# Fitting a nanobody to an Anopheles cystatin

This site poses a mixed chemical problem. The target, a cystatin domain-containing protein from Anopheles, presents β-strands where greasy side chains (V60, M75, W79, I92) lie among lysines and small polar residues. A binder has to cover the nonpolar surface without stranding the polar groups.

Target: MAEEQQKEELCGGVQAEDDLQNPEHDKRITTALATTDGHAGKSYKMHSVTKQVVAGMKYVYIISFESDDSDQKYMISVWERPWLKDPAEAQIITFKEYTPNE

Starting nanobody: QVQLVESGGGLVQAGGSLRLSCAASGSIFSDYYLGWYRQAPGKQREVVATSDINGRTYYADSVKGRFTISRDNDKNTVDLQMNNLKPEDTADYYCRAIDLGSPYGFGDYWGQGTQVTVSS

Predicted structure:
Amino acid sequence: MAEEQQKEELCGGVQAEDDLQNPEHDKRITTALATTDGHAGKSYKMHSVTKQVVAGMKYVYIISFESDDSDQKYMISVWERPWLKDPAEAQIITFKEYTPNE
Amino acid sequence: QVQLVESGGGLVQAGGSLRLSCAASGSIFSDYYLGWYRQAPGKQREVVATSDINGRTYYADSVKGRFTISRDNDKNTVDLQMNNLKPEDTADYYCRAIDLGSPYGFGDYWGQGTQVTVSS
Repeated sequence: MAEEQQKEELCGGVQAEDDLQNPEHDKRITTALATTDGHAGKSYKMHSVTKQVVAGMKYVYIISFESDDSDQKYMISVWERPWLKDPAEAQIITFKEYTPNE
Repeated sequence: QVQLVESGGGLVQAGGSLRLSCAASGSIFSDYYLGWYRQAPGKQREVVATSDINGRTYYADSVKGRFTISRDNDKNTVDLQMNNLKPEDTADYYCRAIDLGSPYGFGDYWGQGTQVTVSS
């Protein structure tokens, strides 16, 4: 019943992205890291990707840095509306430390 | 549901200053991408200033050095200090908050706007 996935579990159409080899994900992550102070160009491991159809597409990446001794995860969110001409609106990126929900 | 309420608009002479404030209800700003936008009559809405969740700011070239965005996560506000105002700054000013902070959540919230008129 509720597990029928019930359609609400598709909150706004969020789906796991199984193709972690898609080079567009690396491009988005690299762009996002270049906006940070201290993480540009780091090698990373991509733990998960989700996508969500909104006005455009929202991608969420959970990553960790290969250079870190800790198991710290980070969340990168990228909201893309590629038809917009203003670059500040066509791609909006956030980056934060991520602690999985308990 | 986040609601945004702007205040501080009004009529001011060129060279003057105004401080716009935007207060949020229903959620905490700390994980939100925040911005101030404006729309002059007959023009497209444009970004004025933004503040990302890590404290980085962006300013449109037309306002750099004159406007300052600041956020106060404890008071759940984002302000725009506008100095050395010019007639071309006349517009409706809108607060915006964007929630990208979870894999399952998305929010793009706009205030209803506050009018700024700069007389020459």

Every structure and outcome here is computed, not measured. Numbering runs sequentially along each chain, with no antibody scheme, and residues belong to the nanobody unless marked as the target's.

Initially, CDR3 lies across the strands, CDR1 and CDR2 meet target I92, T94, F95, K96 and T35, and Y37 and R96 pair with target E89. Each mutant is built on, and compared with, the best design so far, called the template.

## I53→P + S102→N

This pair seems to diminish predicted affinity. In CDR2, I53 rests against target T94 and K96, whereas proline reaches only T94. The pose shifts, and N54 loses its hydrogen bond to the target F95 backbone. In CDR3, N102 keeps serine's backbone bond to target K58, so the CDR2 disturbance is the likelier cause.

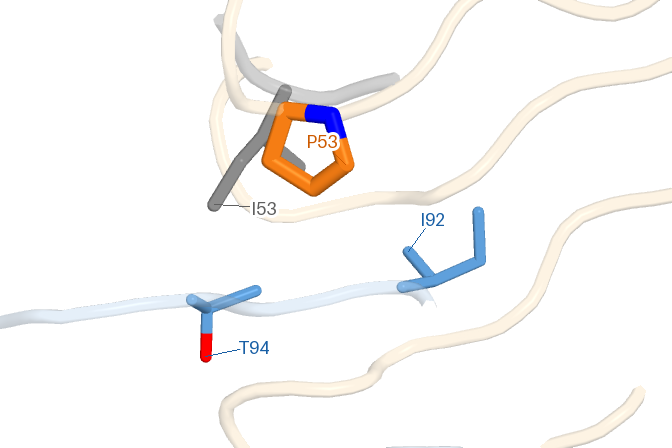
I53→P near target I92 and T94, with the old binder overlaid on the new pose; old side chains are gray, new ones orange and target residues blue. In every panel, a dashed line is a polar contact in that particular model; a bond that most other predictions lack is treated as absent in the text.

## G101→K + F106→P

With these CDR3 substitutions applied, modelled binding is greatly reduced. G101 normally bonds through its backbone to target K96, and F106 covers target V54 and W79. The mutant has no reliable placement, so charge repulsion from lysine and the loss of the aromatic ring are only plausible explanations.

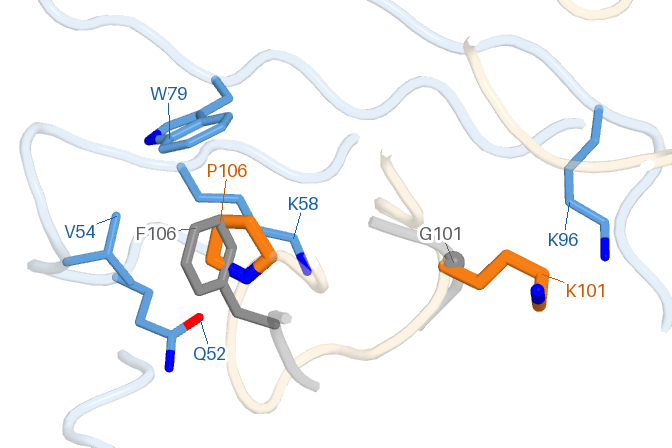
G101→K + F106→P with target V54, K58, W79 and K96.

## P103→V + D108→M

The calculation predicts weaker binding. P103 sits on target V60 and M75, while valine only grazes that area. At the end of CDR3, methionine leans on target W79 just as aspartate does. Extra hydrophobicity apparently offers little unless it makes close contact.

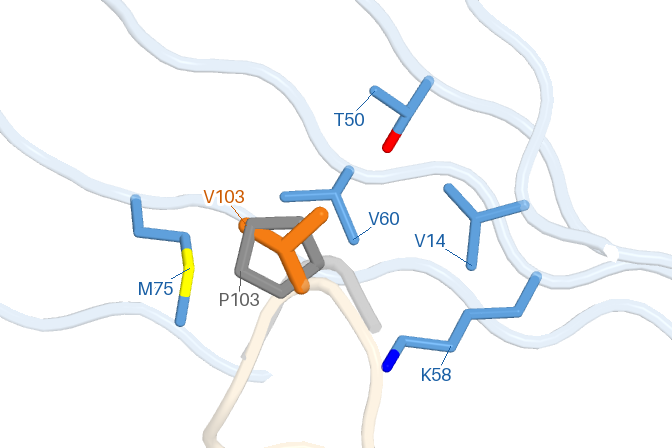
P103→V beside target V60 and M75.

## P103→F + G105→S

Predicted affinity is higher, and this mutant becomes the template. Phenylalanine keeps target V60 and M75 and extends to target T50, I62 and Y98, a largely nonpolar patch well suited to a broad ring. S105 retains glycine's backbone bond to target K58. The contacts point to F103, though the substitutions are not separated.

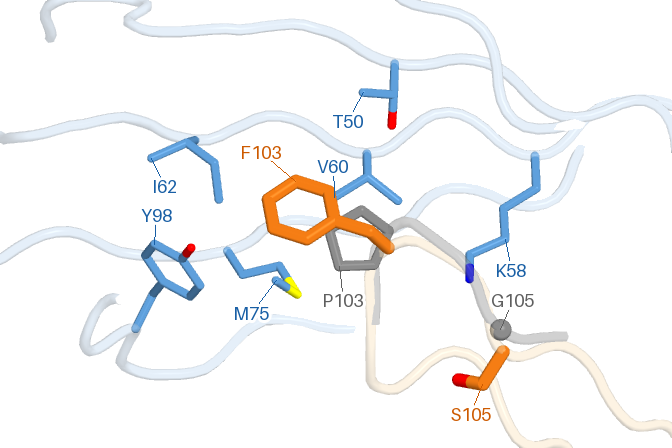
P103→F + G105→S with target T50, K58, V60, I62, M75 and Y98.

## S102→F + F103→P

In the model, this mutant underperforms the template. Back as proline, residue 103 holds only target M75. F102 preserves the backbone bond to target K58 but finds no packing partner, suggesting that the ring cannot simply move one position along.

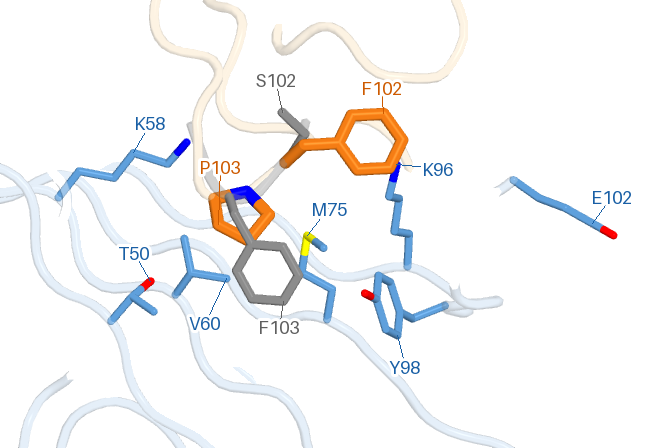
S102→F + F103→P near target K58, V60, M75 and Y98.

## D52→S + R56→N

Adding these CDR2 substitutions should make binding weaker, by prediction. Residue 52 has no consistent target contact either way. R56 lies against target T35 and bonds to its backbone, while the shorter asparagine merely brushes it. The N54 bond to target F95 also disappears, perhaps because the loop is less well supported.

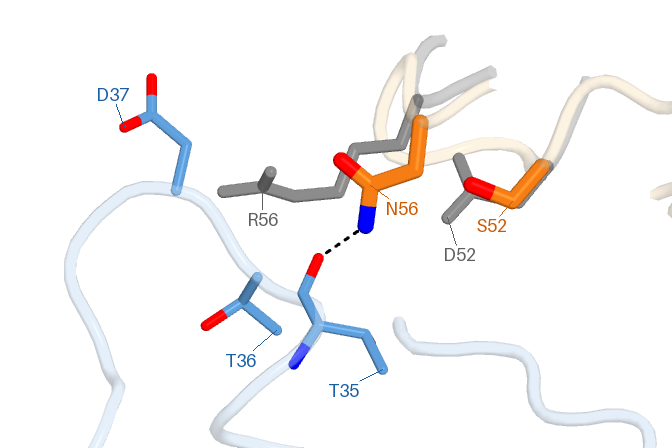
D52→S + R56→N near target T35, T36 and D37.

## D31→N + Y33→F

These CDR1 substitutions appear to lower computed affinity. Neutral asparagine gives up the D31 salt bridge to target K96. Y33 rests on target I92 and T94, but without its hydroxyl the ring only skims target I93 and T94. Either loss could matter.

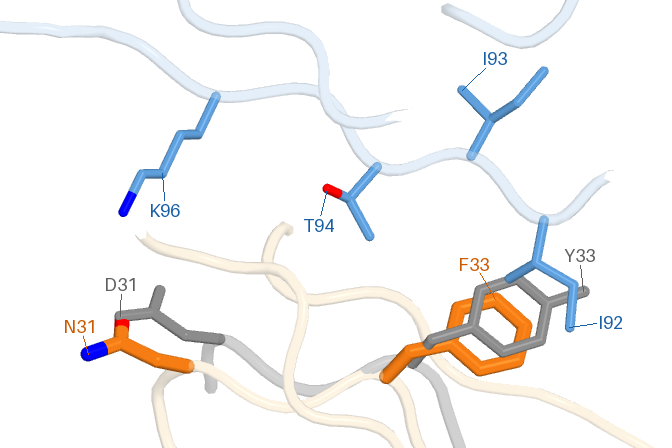
D31→N + Y33→F with target I92, I93, T94 and K96.

## F106→W + D108→N

With this pair, predicted binding is reduced. Tryptophan keeps target V54 and W79 and adds target A55, while N108 stays against target W79. These contacts don't explain the decline.

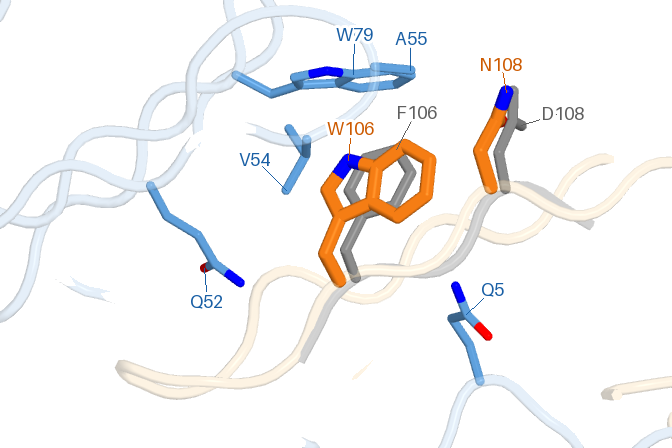
F106→W + D108→N with target V54, A55 and W79.

## L100→I + G101→A

The calculation predicts stronger binding, so both substitutions enter the template. I100 keeps leucine's contacts with target W79, I92 and T94 and its backbone bond to target S77. It also nestles against target K58 and S77 and adds a backbone bond to K58. A101 keeps the bond to target K96 and sets its methyl on target T94. Both probably tighten the fit with little extra bulk.

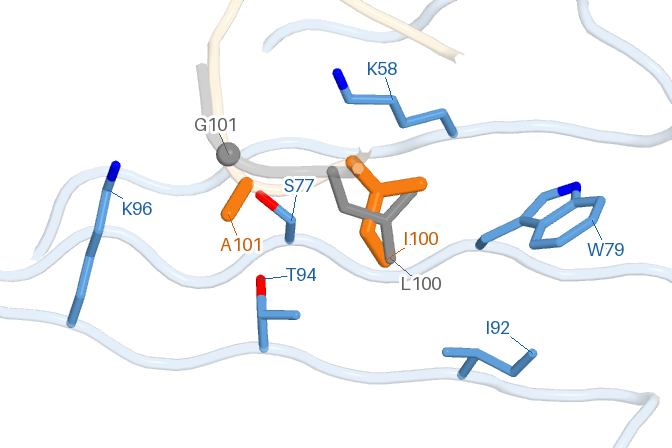
L100→I + G101→A among target K58, S77, W79, I92, T94 and K96.

## N54→D + F103→K

Modelled affinity is lower than the template's. Aspartate lacks asparagine's side-chain donor, and the bond to the target F95 backbone goes. Lysine makes only glancing contact with the patch F103 covers, where a charge is presumably unwelcome. Small gains elsewhere do not compensate.

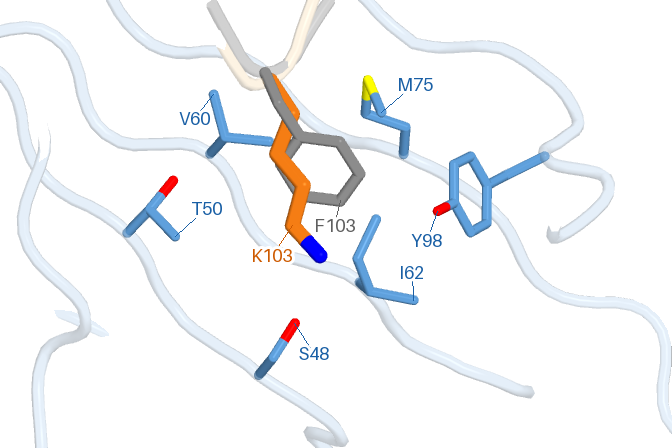
F103→K over target V60, I62, M75 and Y98.

## S102→N + F106→I

Predicted binding falls far below the template's. Locally, things look fine: N102 adds a hydrogen bond to target K58, and I106 touches that lysine as well as target V54 and W79. However, N54 and R56 lose their bonds to the target backbone, so the CDR3 changes may unseat CDR2.

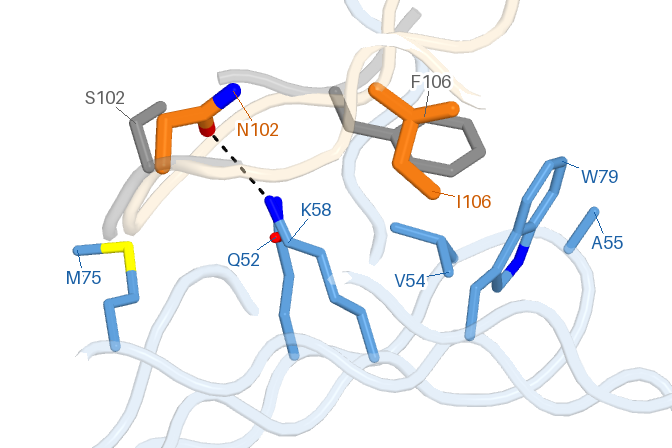
S102→N + F106→I with target V54, K58 and W79.

## A101→L + Y104→R

Adding this pair is expected to make binding much weaker. Leucine leaves target T94 for K96, its backbone bond switches from target K96 to S77, and the D31 salt bridge breaks. That suggests crowding. R104 loses tyrosine's contacts with target L10 and C11, keeps target V14 and gains a backbone bond to target Q52.

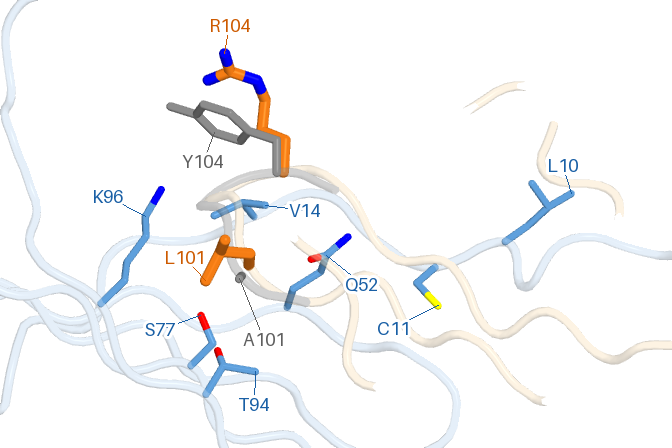
A101→L + Y104→R with target L10, C11, V14, Q52, S77, T94 and K96.

## R56→W + S105→Y

This pair seems to leave predicted affinity about intact, and the template stays. Tryptophan trades arginine's hold on target T35 for packing against target T36 and D37. Y105 keeps the backbone bond to target K58. Elsewhere, Y104 gains a backbone bond to target Q52 and Y37 releases target E89, so gains and losses may cancel.

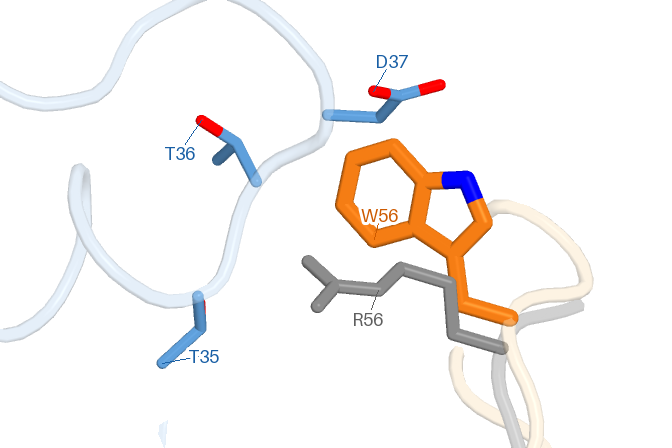
R56→W beside target T35, T36 and D37.

## S105→G + F106→Y

With these applied, computed binding is sharply reduced, and no dependable pose emerges. Glycine at 105 already supports the bond to target K58 in the starting design, which casts suspicion on tyrosine. Its hydroxyl may fit poorly beside target V54 and W79, although extra loop flexibility could contribute.

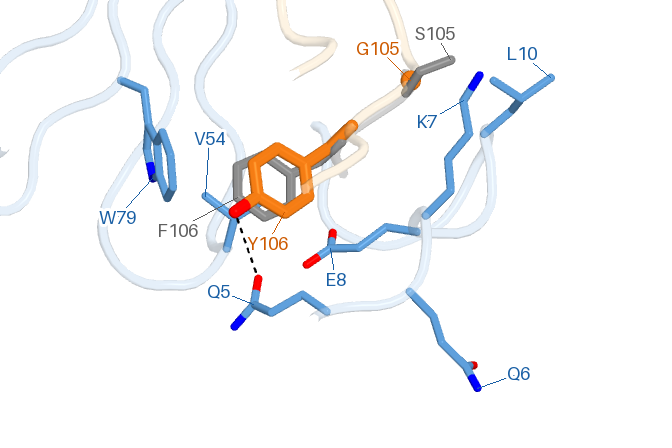
S105→G + F106→Y with target L10, V54 and W79.

## A101→G + F103→E

The model predicts weaker binding. Glycine keeps the backbone bond to target K96 but loses the methyl contact with target T94. Glutamate touches target M75 and hydrogen-bonds to target Y98, yet abandons target T50, V60 and I62. A polar bond seems a poor exchange for that coverage.

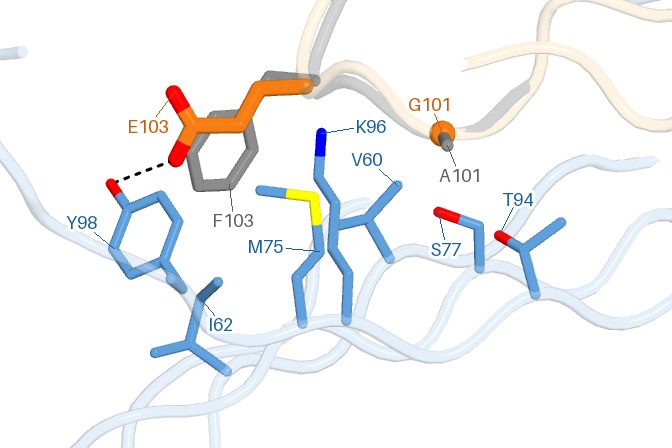
A101→G + F103→E with target V60, I62, M75, T94 and Y98.

## A101→Y + F103→V

Predicted affinity is far lower. Tyrosine lies against target T94 and K96, but the backbone bond to K96 and the D31 salt bridge both vanish, much as with leucine. Valine again hardly reaches target V60 and M75. The bulk appears to be in the wrong place.

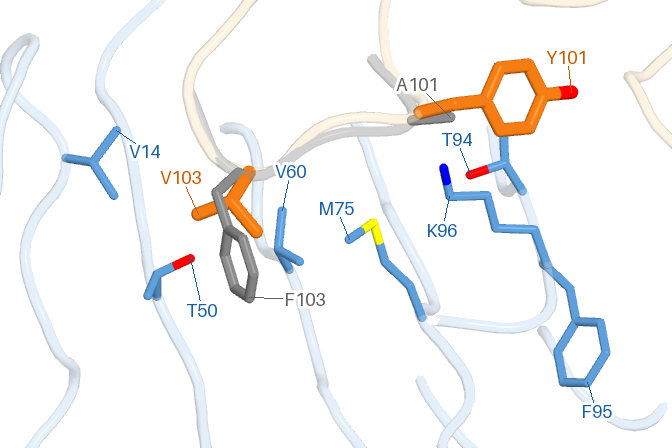
A101→Y + F103→V with target V60, M75, T94 and K96.

## N54→F + I100→D

In the calculation, this mutant badly underperforms the template and has no trustworthy pose. Phenylalanine cannot supply the N54 side-chain bond to target F95, and aspartate puts a charge where I100 meets target W79 and I92. Either could be responsible.

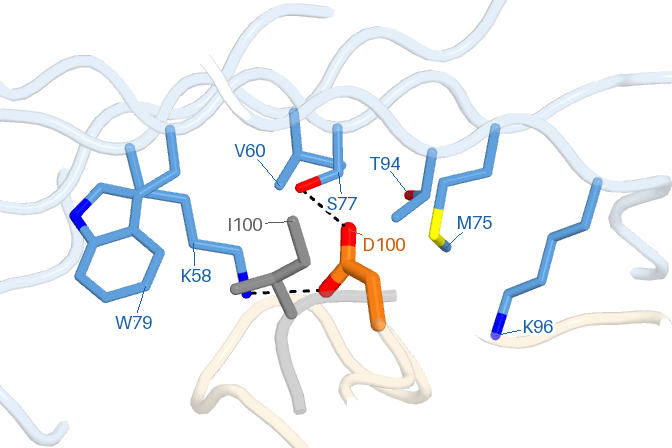
I100→D among target K58, S77, W79 and T94.

## I100→Y + S102→I

Adding these should make modelled binding far weaker, and the placement is again uncertain. Tyrosine may be too large for the I100 site between target K58, W79 and T94, while branched isoleucine might disturb the backbone bond from 102 to target K58.

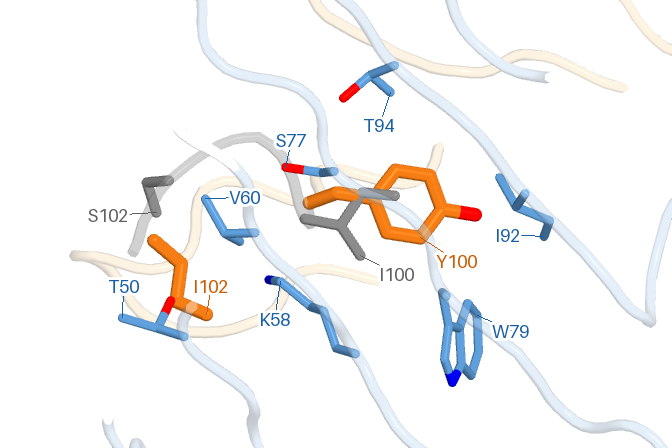
I100→Y + S102→I with target K58, W79, I92 and T94.

## Y32→L + Y104→S

This pair seems to enhance predicted affinity and is carried forward. Residue 32, in CDR1, has no steady target contact before or after. Serine gives up tyrosine's packing on target L10, C11 and V14 but forms a backbone bond to target Q52. F103 gains one to target K58 while leaving target T50, and Y37 releases target E89. CDR3 may settle better along the strands, although an indirect effect of L32 is possible.

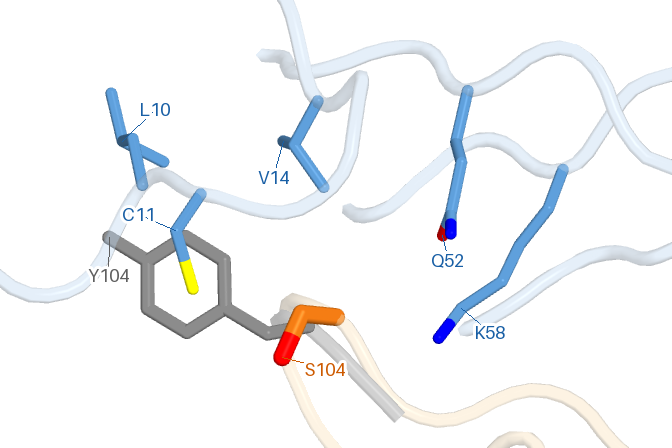
Y32→L + Y104→S with target L10, C11, V14, Q52 and K58.

## What this target wants

The best design carries Y32→L + L100→I + G101→A + P103→F + Y104→S + G105→S. It is predicted to bind far better than the start, with a confidently modelled interface.

Final nanobody: QVQLVESGGGLVQAGGSLRLSCAASGSIFSDLYLGWYRQAPGKQREVVATSDINGRTYYADSVKGRFTISRDNDKNTVDLQMNNLKPEDTADYYCRAIDIASFSSFGDYWGQGTQVTVSS

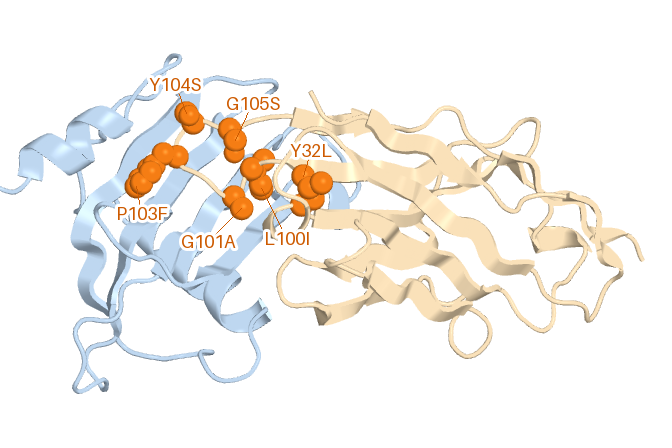
The final complex, with the target pale blue, the binder pale orange and side chains that differ from the start as orange spheres.

Because substitutions come in pairs, the preferences at single positions are inferences. The predictions favor a CDR3 whose backbone bonds to target Q52, K58, S77 and K96, with carefully sized nonpolar side chains alongside. That means isoleucine at 100 against target W79, I92 and T94, alanine at 101, phenylalanine at 103 over target V60, I62, M75 and Y98, and phenylalanine at 106 on target V54 and W79. Serine suits 102, 104 and 105, which bond through the backbone, though 105 also appears to tolerate tyrosine.

Around that core, the predictions favor keeping D31 and R96 for salt bridges to target K96 and E89, Y33 and I53 for packing, and N54 as a donor to target F95. Position 56 seems to accept arginine or tryptophan, and the Y37 bond looks dispensable. They argue against bulk at 101, charge at 100 or 103, tyrosine at 100, smaller side chains at 103, and every tested replacement of F106.